Target, a DUF5675 domain-containing protein from Bacteroidota: MEIKIHRTYHKQGTNGRLEIDGKPFCFTIELPWKENESQISCIPEGTYPLAKRFKVERGHHLLVQEVKGRSLILIHPANNALNELRGCIAPVSTLTGAGRGESSRAVFLPLVKLVNAALDKEEAVTLVIVKSE

Starting binder, a nanobody (VHH): EVQLVESGGGLVQPGGSLRLSCAASGFNFDLFPMSWVRQAPGKGLEWVATIFLFPGFTDYVDSVKGRFTISRDNAKKSLYLQMNSLRAEDTAVYYCAAGLYAPEGYGGWIKYRGQGTLVTVSS

Co-folded model of the target and the binder:
């Protein structure tokens, strides 16, 4: 399974179009690019393995693995990147501005369900992040 | 030739109901998330609702939640919007769109859009 994000960079945040195996699924929001600096930057463009992650207080979510110079990069719900993210990626149902969206949990839950189903079958899931043309 | 043709608009009193339809042709309708967007007089486009590619998943702008229902019929290549409890602020031209809407410049993905159908809510 391939999850691909086509990013558009802005001063106040980074927006994305998320595809699953080449099919449109949702948007994303992330922090602006700040040279991969911890807690203030989105992660670099590239290809990353996804792993399932579970915490009792949060439930199921996703870990973005093998990010150089970063740790604990997650996919989790948020509607405002600057207020709620420190390098993580948030799916959103619609975009309302740079790094801003709405109804993150509504798309996050089915996204995690699909990814976890593939991982439970021993299928590799990769996250591919590219700049939008 | 790709076409998205909206119908079902008209004049209705506050509290009334309308059902909008959108007939799609010339592209693979089944492979697109579908959206309704609207434009009130003198205002920009506003996202109303999306039915996502995966079954059972829909989302709405907060101002229409509980009043509007988006649906699709892939066999008929048609998109629908059931509008109940209509208010004056729902007055707009309603557009059928193939893709995911975002405000201009923020990375939206609308591939096709129809000509629109006018909904007027007035006493």
């Amino acid at each position: 399974m391939e999850i691909k994000i086509h990013r558009t960079y802005h001063k106040q945040g980074t927006n994305g179009r998320l595809e699953i195996d080449g099919k449109p699924f949702c948007f994303t929001i992330e922090l602006p690019w700040k040279e991969n600096e911890s807690q203030i930057s989105c992660i670099p463009e590239g290809t990353y393995p996804l792993a399932k992650r579970f915490k009792v207080e949060r439930g199921h979510h996703l870990l973005v693995q093998e990010v150089k110079g970063r740790s604990l990069i997650l996919i989790h719900p948020a509607n405002n990147a600057l207020n709620e993210l420190r390098g993580c990626i948030a799916p959103v149902s619609t975009l309302t501005g740079a790094g801003r969206g709405e109804s993150s949990r509504a798309v996050f839950l089915p996204l995690v369900k699909l990814v976890n189903a593939a991982l439970d079958k021993e299928e590799a899931v990769t996250l591919v992040i590219v700049k939008s043309e | 030739e790709v076409q998205l043709v909206e119908s079902g608009g008209g004049l209705v009193q506050p509290g009334g109901s309308l059902r909008l339809s959108c007939a799609a042709s010339g592209f693979n309708f089944d492979l697109f998330p579908m959206s309704w967007v609207r434009q009130a007089p003198g205002k920009g486009l506003e996202w109303v609702a999306t039915i996502f590619l995966f079954p059972g998943f829909t989302d709405y702008v907060d101002s229409v939640k509980g009043r509007f229902t988006i649906s699709r019929d892939n066999a008929k290549k048609s998109l629908y919007l059931q509008m109940n409890s209509l208010r004056a602020e729902d007055t707009a031209v309603y557009y059928c769109a193939a893709g995911l809407y975002a405000p201009e410049g923020y990375g939206g993905w609308i591939k096709y859009r129809g000509q629109g159908t006018l909904v007027t809510v007035s006493s």

Residues are numbered sequentially along each chain, not by an antibody scheme. Every structure and binding outcome here came from prediction, and nothing was measured.

The site lay mostly on target strands, including Asn15 to Ile20, Lys23 to Phe27 and Ser93 to Gly97, and extended to a helical surface bearing Ala106, Val107, Pro110 and Leu114. The binder's CDR1 sat by target Pro24, its CDR2 covered Phe25, Ser93 and the helical surface, and its CDR3 spread across the strands. Each step made one or two changes to the incumbent, the best design up to that point.

## Step 1: A102S and P103T

A102S and P103T put small hydroxyl-bearing side chains into CDR3, where Ala102 had rested against target Leu95 and Pro103 had only grazed it. The variant came out behind in the prediction, and the starting design remained the incumbent.

The model could not place this binder with confidence. A polar group beside leucine or the loss of proline's rigidity could have been responsible, but the two changes were not separated.

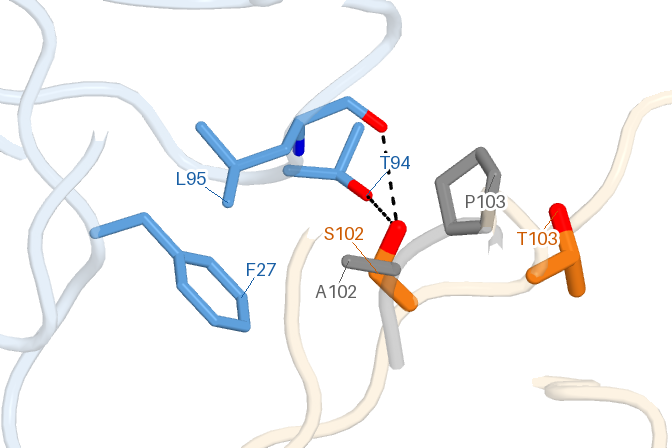
A102S and P103T near target Phe27, Thr94 and Leu95, with old side chains in gray, new ones in orange and target residues in blue. The close-ups each come from a single predicted structure, whose polar contacts are dashed; the description keeps to bonds found in a majority of the models.

## Step 2: L31D

L31D placed an acid in CDR1, where leucine had made glancing contact with target Lys23 and Pro24. Predicted affinity rose sharply, and the variant became the incumbent.

Asp31 lay against target Lys23 and formed a salt bridge with it, while binder Phe32 settled onto target Pro24. The charge pairing may have helped, as may simply removing a large hydrophobic side chain that had little to pack against.

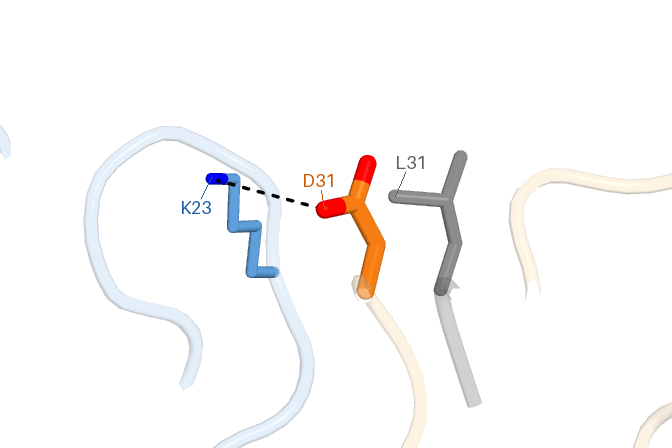
L31D beside target Lys23.

## Step 3: P55D and G105E

P55D in CDR2 and G105E in CDR3 added two more acids. Pro55 had made no consistent contact, and Gly105 had brushed target His10. By the model, this variant was more likely to bind, and both changes were carried forward with L31D.

Asp55 just reached target Lys113 and Leu114, and Glu105 still only brushed His10. The clearer shifts were nearby: binder Leu53 took over the packing against target Lys23 from Asp31, which kept its salt bridge. Binder Phe54 left target Val107 and lay against Ile20 and Leu114, while binder Phe32 came off target Pro24. Removing the proline may have let CDR2 reseat, though neither change can be credited alone.

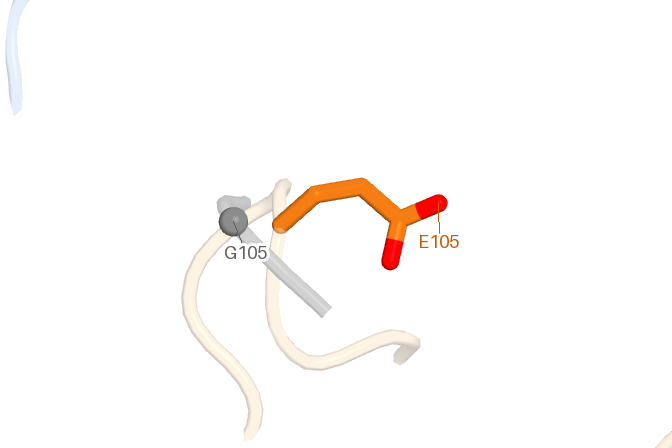
G105E, with no target residue near enough to be drawn.

## Step 4: F52I and W109Q

F52I and W109Q replaced two aromatics. In CDR2, Phe52 had contacted target Ser93 and Val107, and in CDR3, Trp109 had spanned target Arg17, Leu18, Glu19, Pro24 and Phe27. Predicted affinity fell steeply, so neither change was kept.

Ile52 met target Phe25 instead. Gln109 packed against and hydrogen-bonded to target Arg17 but left the rest of that patch, and binder Phe57 slipped off target Phe25 and Val107. The new hydrogen bond probably could not repay the lost aromatic surface.

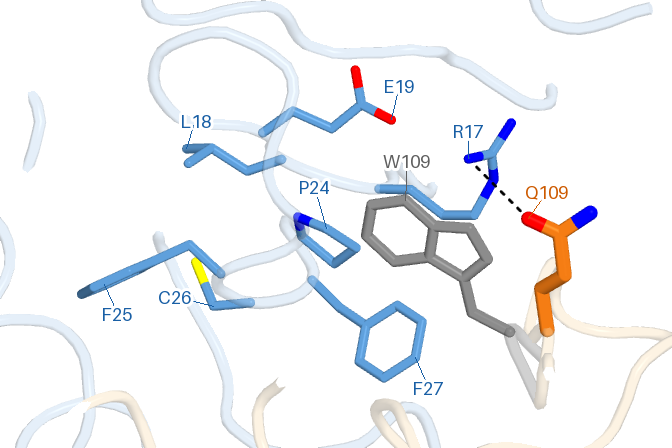
W109Q with target Arg17 to Glu19 and Pro24 to Phe27.

## Step 5: A102L and W109Y

A102L enlarged a CDR3 side chain that sat against target Phe27 and Leu95, while W109Y put a smaller ring on the broad patch around target Arg17 and Pro24. The pair was predicted to diminish binding greatly, and the incumbent stood.

No reliable arrangement of the complex emerged, so there were no new contacts to read. Crowding by leucine and reduced coverage by tyrosine were both plausible causes.

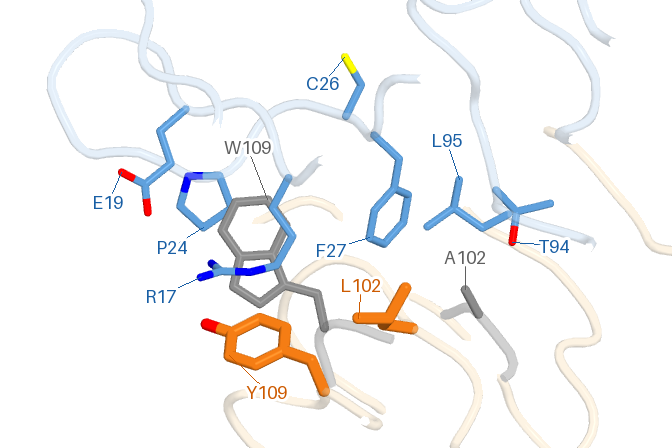
W109Y and A102L among target residues including Arg17, Pro24, Phe27 and Leu95.

## Step 6: W109Y

W109Y alone replaced the tryptophan that linked the target's Arg17 strand to Pro24 and Phe27. This variant was less likely to bind, by the model, and was set aside.

Tyr109 retained packing only with target Arg17, although binder Tyr106 picked up target Leu95. Like glutamine, tyrosine seemed too small to span the patch. The loss was milder than in step 5, suggesting that A102L had added a cost there.

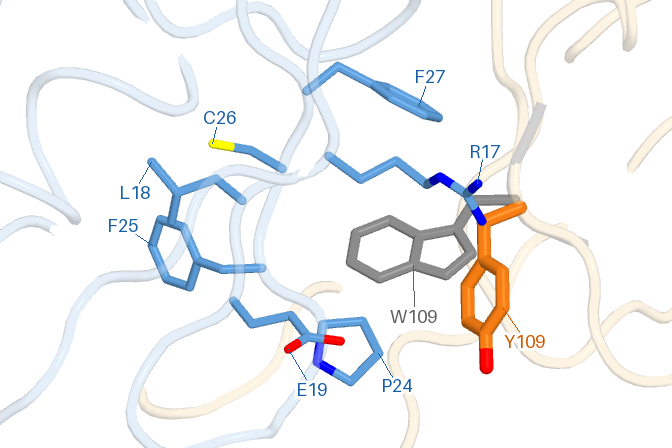
W109Y facing target Arg17 to Glu19 and Pro24 to Phe27.

## Step 7: D59N and Y101I

D59N neutralized a CDR2 acid that had hydrogen-bonded to target Ser93 and Ser103 and touched Ala106. Y101I replaced a CDR3 tyrosine that had made a backbone hydrogen bond to target Thr94. Together they came out far behind in the prediction and were dropped.

Asn59 hardly reached the two serines. Ile101 kept the backbone bond, but binder Gly107 and Gly108 lost theirs to target Arg17. A carboxylate may be the better partner for the serine hydroxyls, and isoleucine may have distorted CDR3, but their shares were unresolved.

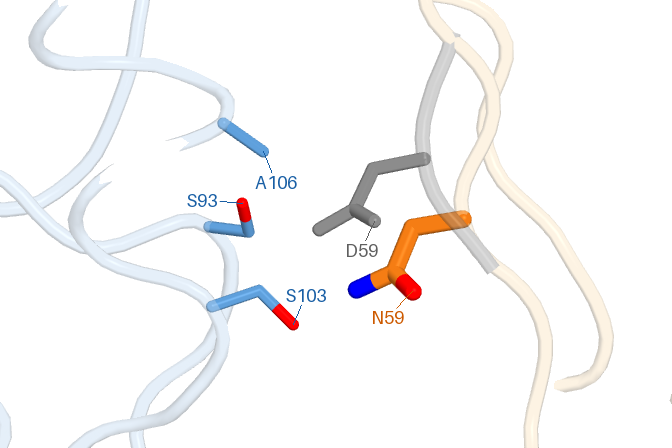
D59N with target Ser93, Ser103 and Ala106.

## Step 8: Y101T

Y101T put a small, β-branched residue at the position whose backbone bonded to target Thr94. A large fall in predicted affinity left the incumbent in place.

Thr101 lost that bond and only skimmed target Phe27 and Thr94. CDR2 shifted too, with binder Phe54 trading target Ile20 and Leu114 for Pro110. The tyrosine ring may therefore have supported the loop shape that seated the whole binder.

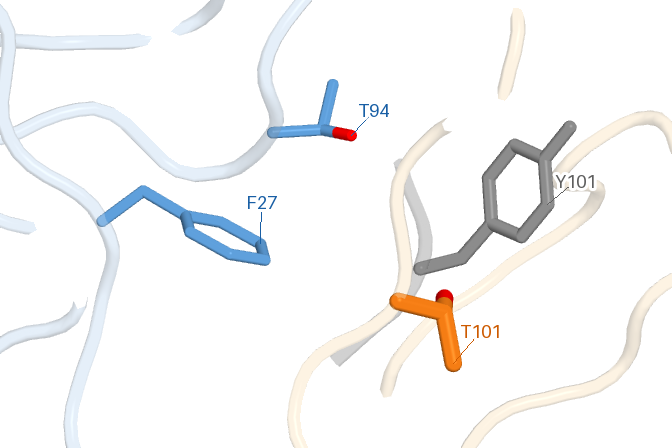
Y101T next to target Phe27 and Thr94.

## Step 9: Y101F

Y101F removed only the hydroxyl from the same tyrosine, the backbone partner of target Thr94. Predicted affinity was essentially unchanged, and the incumbent kept Tyr101.

Phe101 preserved the backbone bond, and the other contacts held. Set beside the threonine result, this suggested that the ring mattered and its hydroxyl was dispensable.

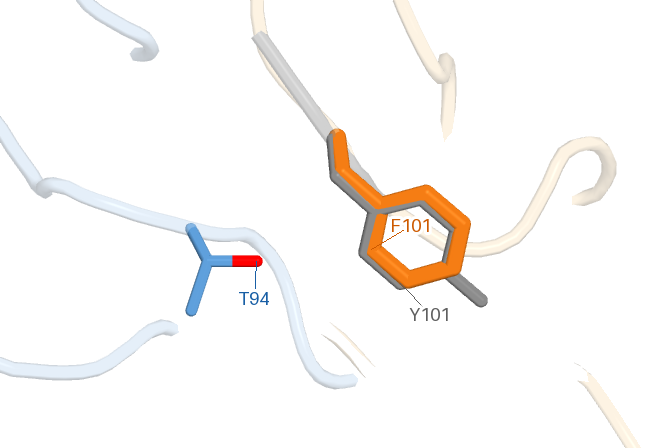
Y101F beside target Thr94.

## Step 10: Y101T and A102L

Y101T and A102L altered CDR3 neighbors, the first bonded to target Thr94 and the second nestled against target Phe27 and Leu95. The model rated the variant much less likely to bind, and it was not kept.

Its position on the target was uncertain. Y101T had been costly enough alone to account for the outcome, so this step said little about leucine.

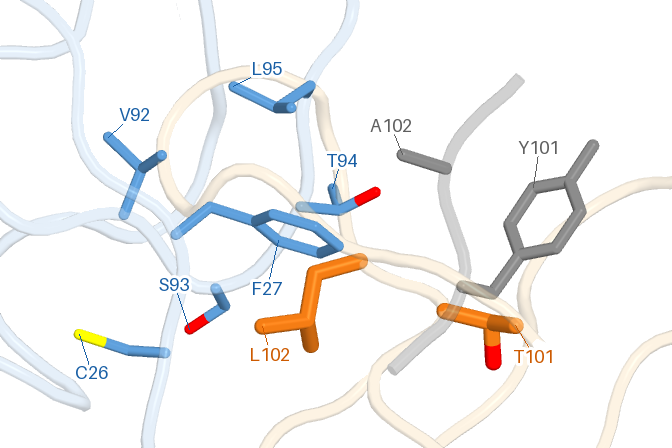
A102L and Y101T laid onto the incumbent's pose, near target Cys26, Phe27 and Val92 to Leu95.

## Step 11: P33W

P33W exchanged a compact CDR1 proline, which had packed against target Pro24, for the largest side chain. The change was predicted to diminish binding severely and was discarded.

The model found no convincing way to dock the variant. Tryptophan may have been too bulky for this spot, or CDR1 may have needed proline's backbone constraint.

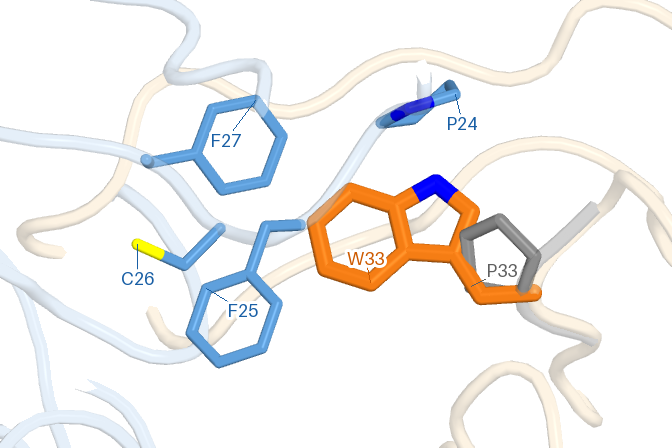
P33W laid onto the incumbent's pose, beside target Pro24 to Phe27.

## Step 12: G107F

G107F added a ring to a CDR3 glycine that had made a backbone hydrogen bond to target Arg17. In the prediction, the variant finished far behind the incumbent.

Phe107 reached target Thr8 and His10, but the bond to Arg17 disappeared, as did the backbone bond from binder Tyr106 to target Asn15. The added packing apparently came at the price of the loop's close fit along the strand.

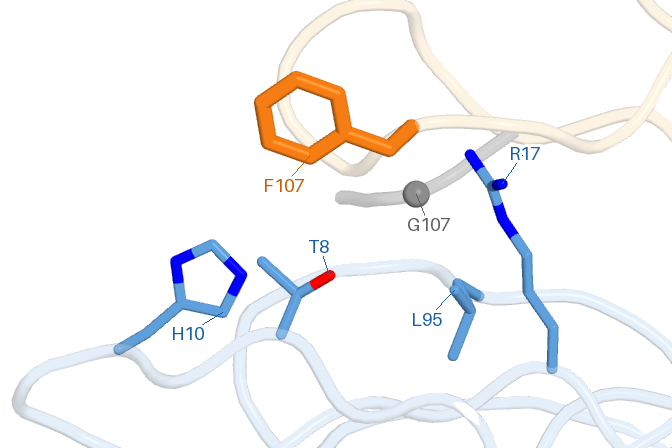
G107F among target Thr8, His10, Arg17 and Leu95.

## Step 13: F57W

F57W enlarged a CDR2 ring that had sat among target Phe25, Ala106, Val107 and Pro110. Predicted affinity fell, and Phe57 stayed.

Trp57 still contacted target Ala106 and Pro110 and added a hydrogen bond to the Ala106 backbone, but gave up Phe25 and Val107. Phenylalanine probably fitted better into this hydrophobic junction of strand and helix.

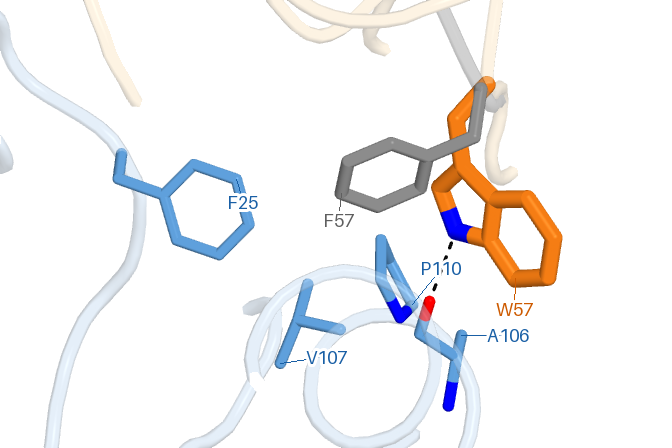
F57W with target Phe25, Ala106, Val107 and Pro110.

## Step 14: G108E

G108E gave an acidic side chain to the other CDR3 glycine whose backbone bonded to target Arg17. The variant came out behind in the prediction and was not carried forward.

Glu108 kept the backbone bond and formed no salt bridge with the arginine. The contacts did not explain the loss, though glycine's conformational freedom may have mattered.

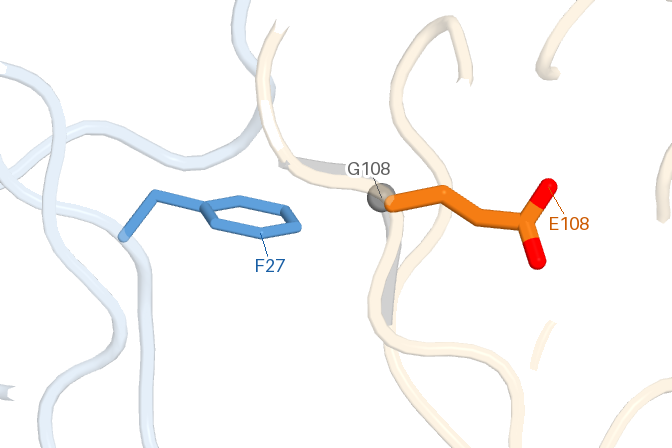
G108E near target Phe27.

## Step 15: D31V

D31V replaced the CDR1 aspartate that formed the salt bridge with target Lys23. The two designs came out about level in the prediction, so Asp31 was retained.

Val31 only grazed target Lys23 and Pro24, while binder Phe54 gained contact with Lys23. The salt bridge thus appeared dispensable in this background. The gain in step 2 may have owed more to removing leucine, or the later CDR2 shift may have made the charge less important.

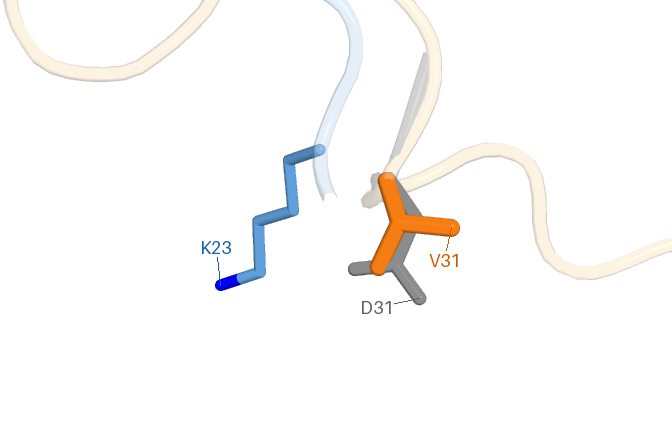
D31V beside target Lys23.

## Step 16: G107Y

G107Y put tyrosine in place of Gly107, whose backbone bonded to target Arg17. Predicted affinity dropped heavily, and the incumbent was unchanged.

Tyr107 made only light contact with target His10, Arg17 and Phe27. As with phenylalanine, its backbone bond was lost, along with that from binder Tyr106 to target Asn15. This stretch of CDR3 seemed unable to hold a ring here and stay against the strand.

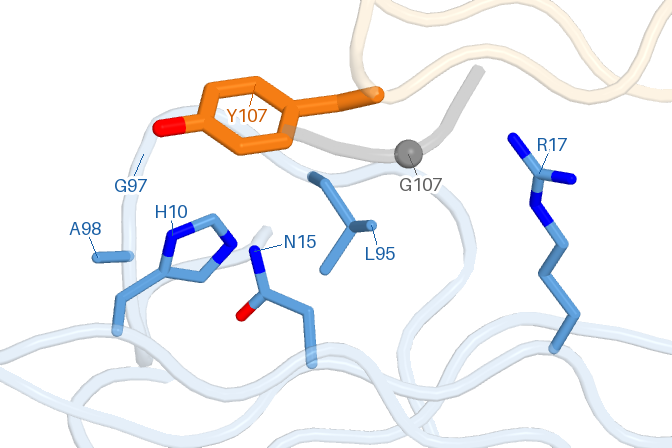
G107Y among target residues including His10, Asn15, Arg17 and Leu95.

## The best design and what the target favors

The best design was the step 3 variant, which carried L31D, P55D and G105E. It came out far ahead of the start in the prediction, and its interface was modelled with confidence.

Final sequence: EVQLVESGGGLVQPGGSLRLSCAASGFNFDDFPMSWVRQAPGKGLEWVATIFLFDGFTDYVDSVKGRFTISRDNAKKSLYLQMNSLRAEDTAVYYCAAGLYAPEEYGGWIKYRGQGTLVTVSS

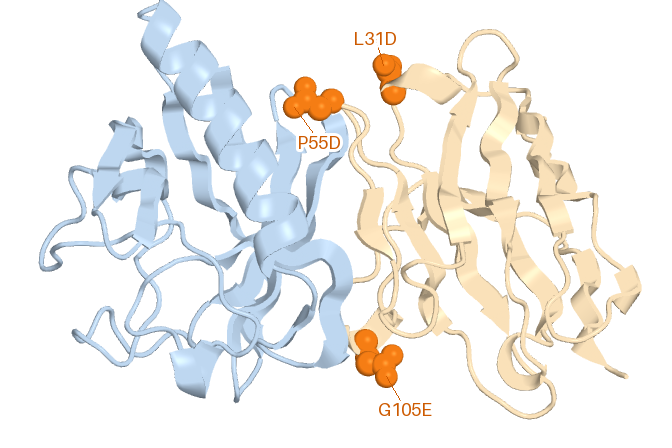
The whole final complex, with the target in pale blue, the binder in pale orange and the side chains that differ from the start as orange spheres.

Along the target's strands, the predictions favored a CDR3 that combined broad packing with backbone hydrogen bonds. That meant tryptophan at binder position 109 to reach from target Arg17 to Phe27, tyrosine or phenylalanine at 101 beside target Thr94, and glycines at 107 and 108 against target Arg17. Alanine appeared to suit 102, although it was only changed in pairs.

In CDR2, the predictions preferred phenylalanine to tryptophan at 57, between target Phe25 and the helix. Paired changes gave weaker support to binder Phe52, and to Asp59 as the partner of the target serines. Binder Trp47, Leu53, Phe54 and Leu100 also supplied packing but were never varied. In CDR1, proline was favored over tryptophan at 33, and aspartate or valine served at 31, while the acids at binder positions 55 and 105 were favored as a pair.

By the model, the things to avoid were leucine at binder position 31, bulky rings at 33 or 107, glutamate at 108, threonine at 101 and smaller side chains at 109. A new hydrogen bond or packing contact did not raise predicted affinity when it came with the loss of the Phe57 or Trp109 packing or of CDR3's backbone bonds.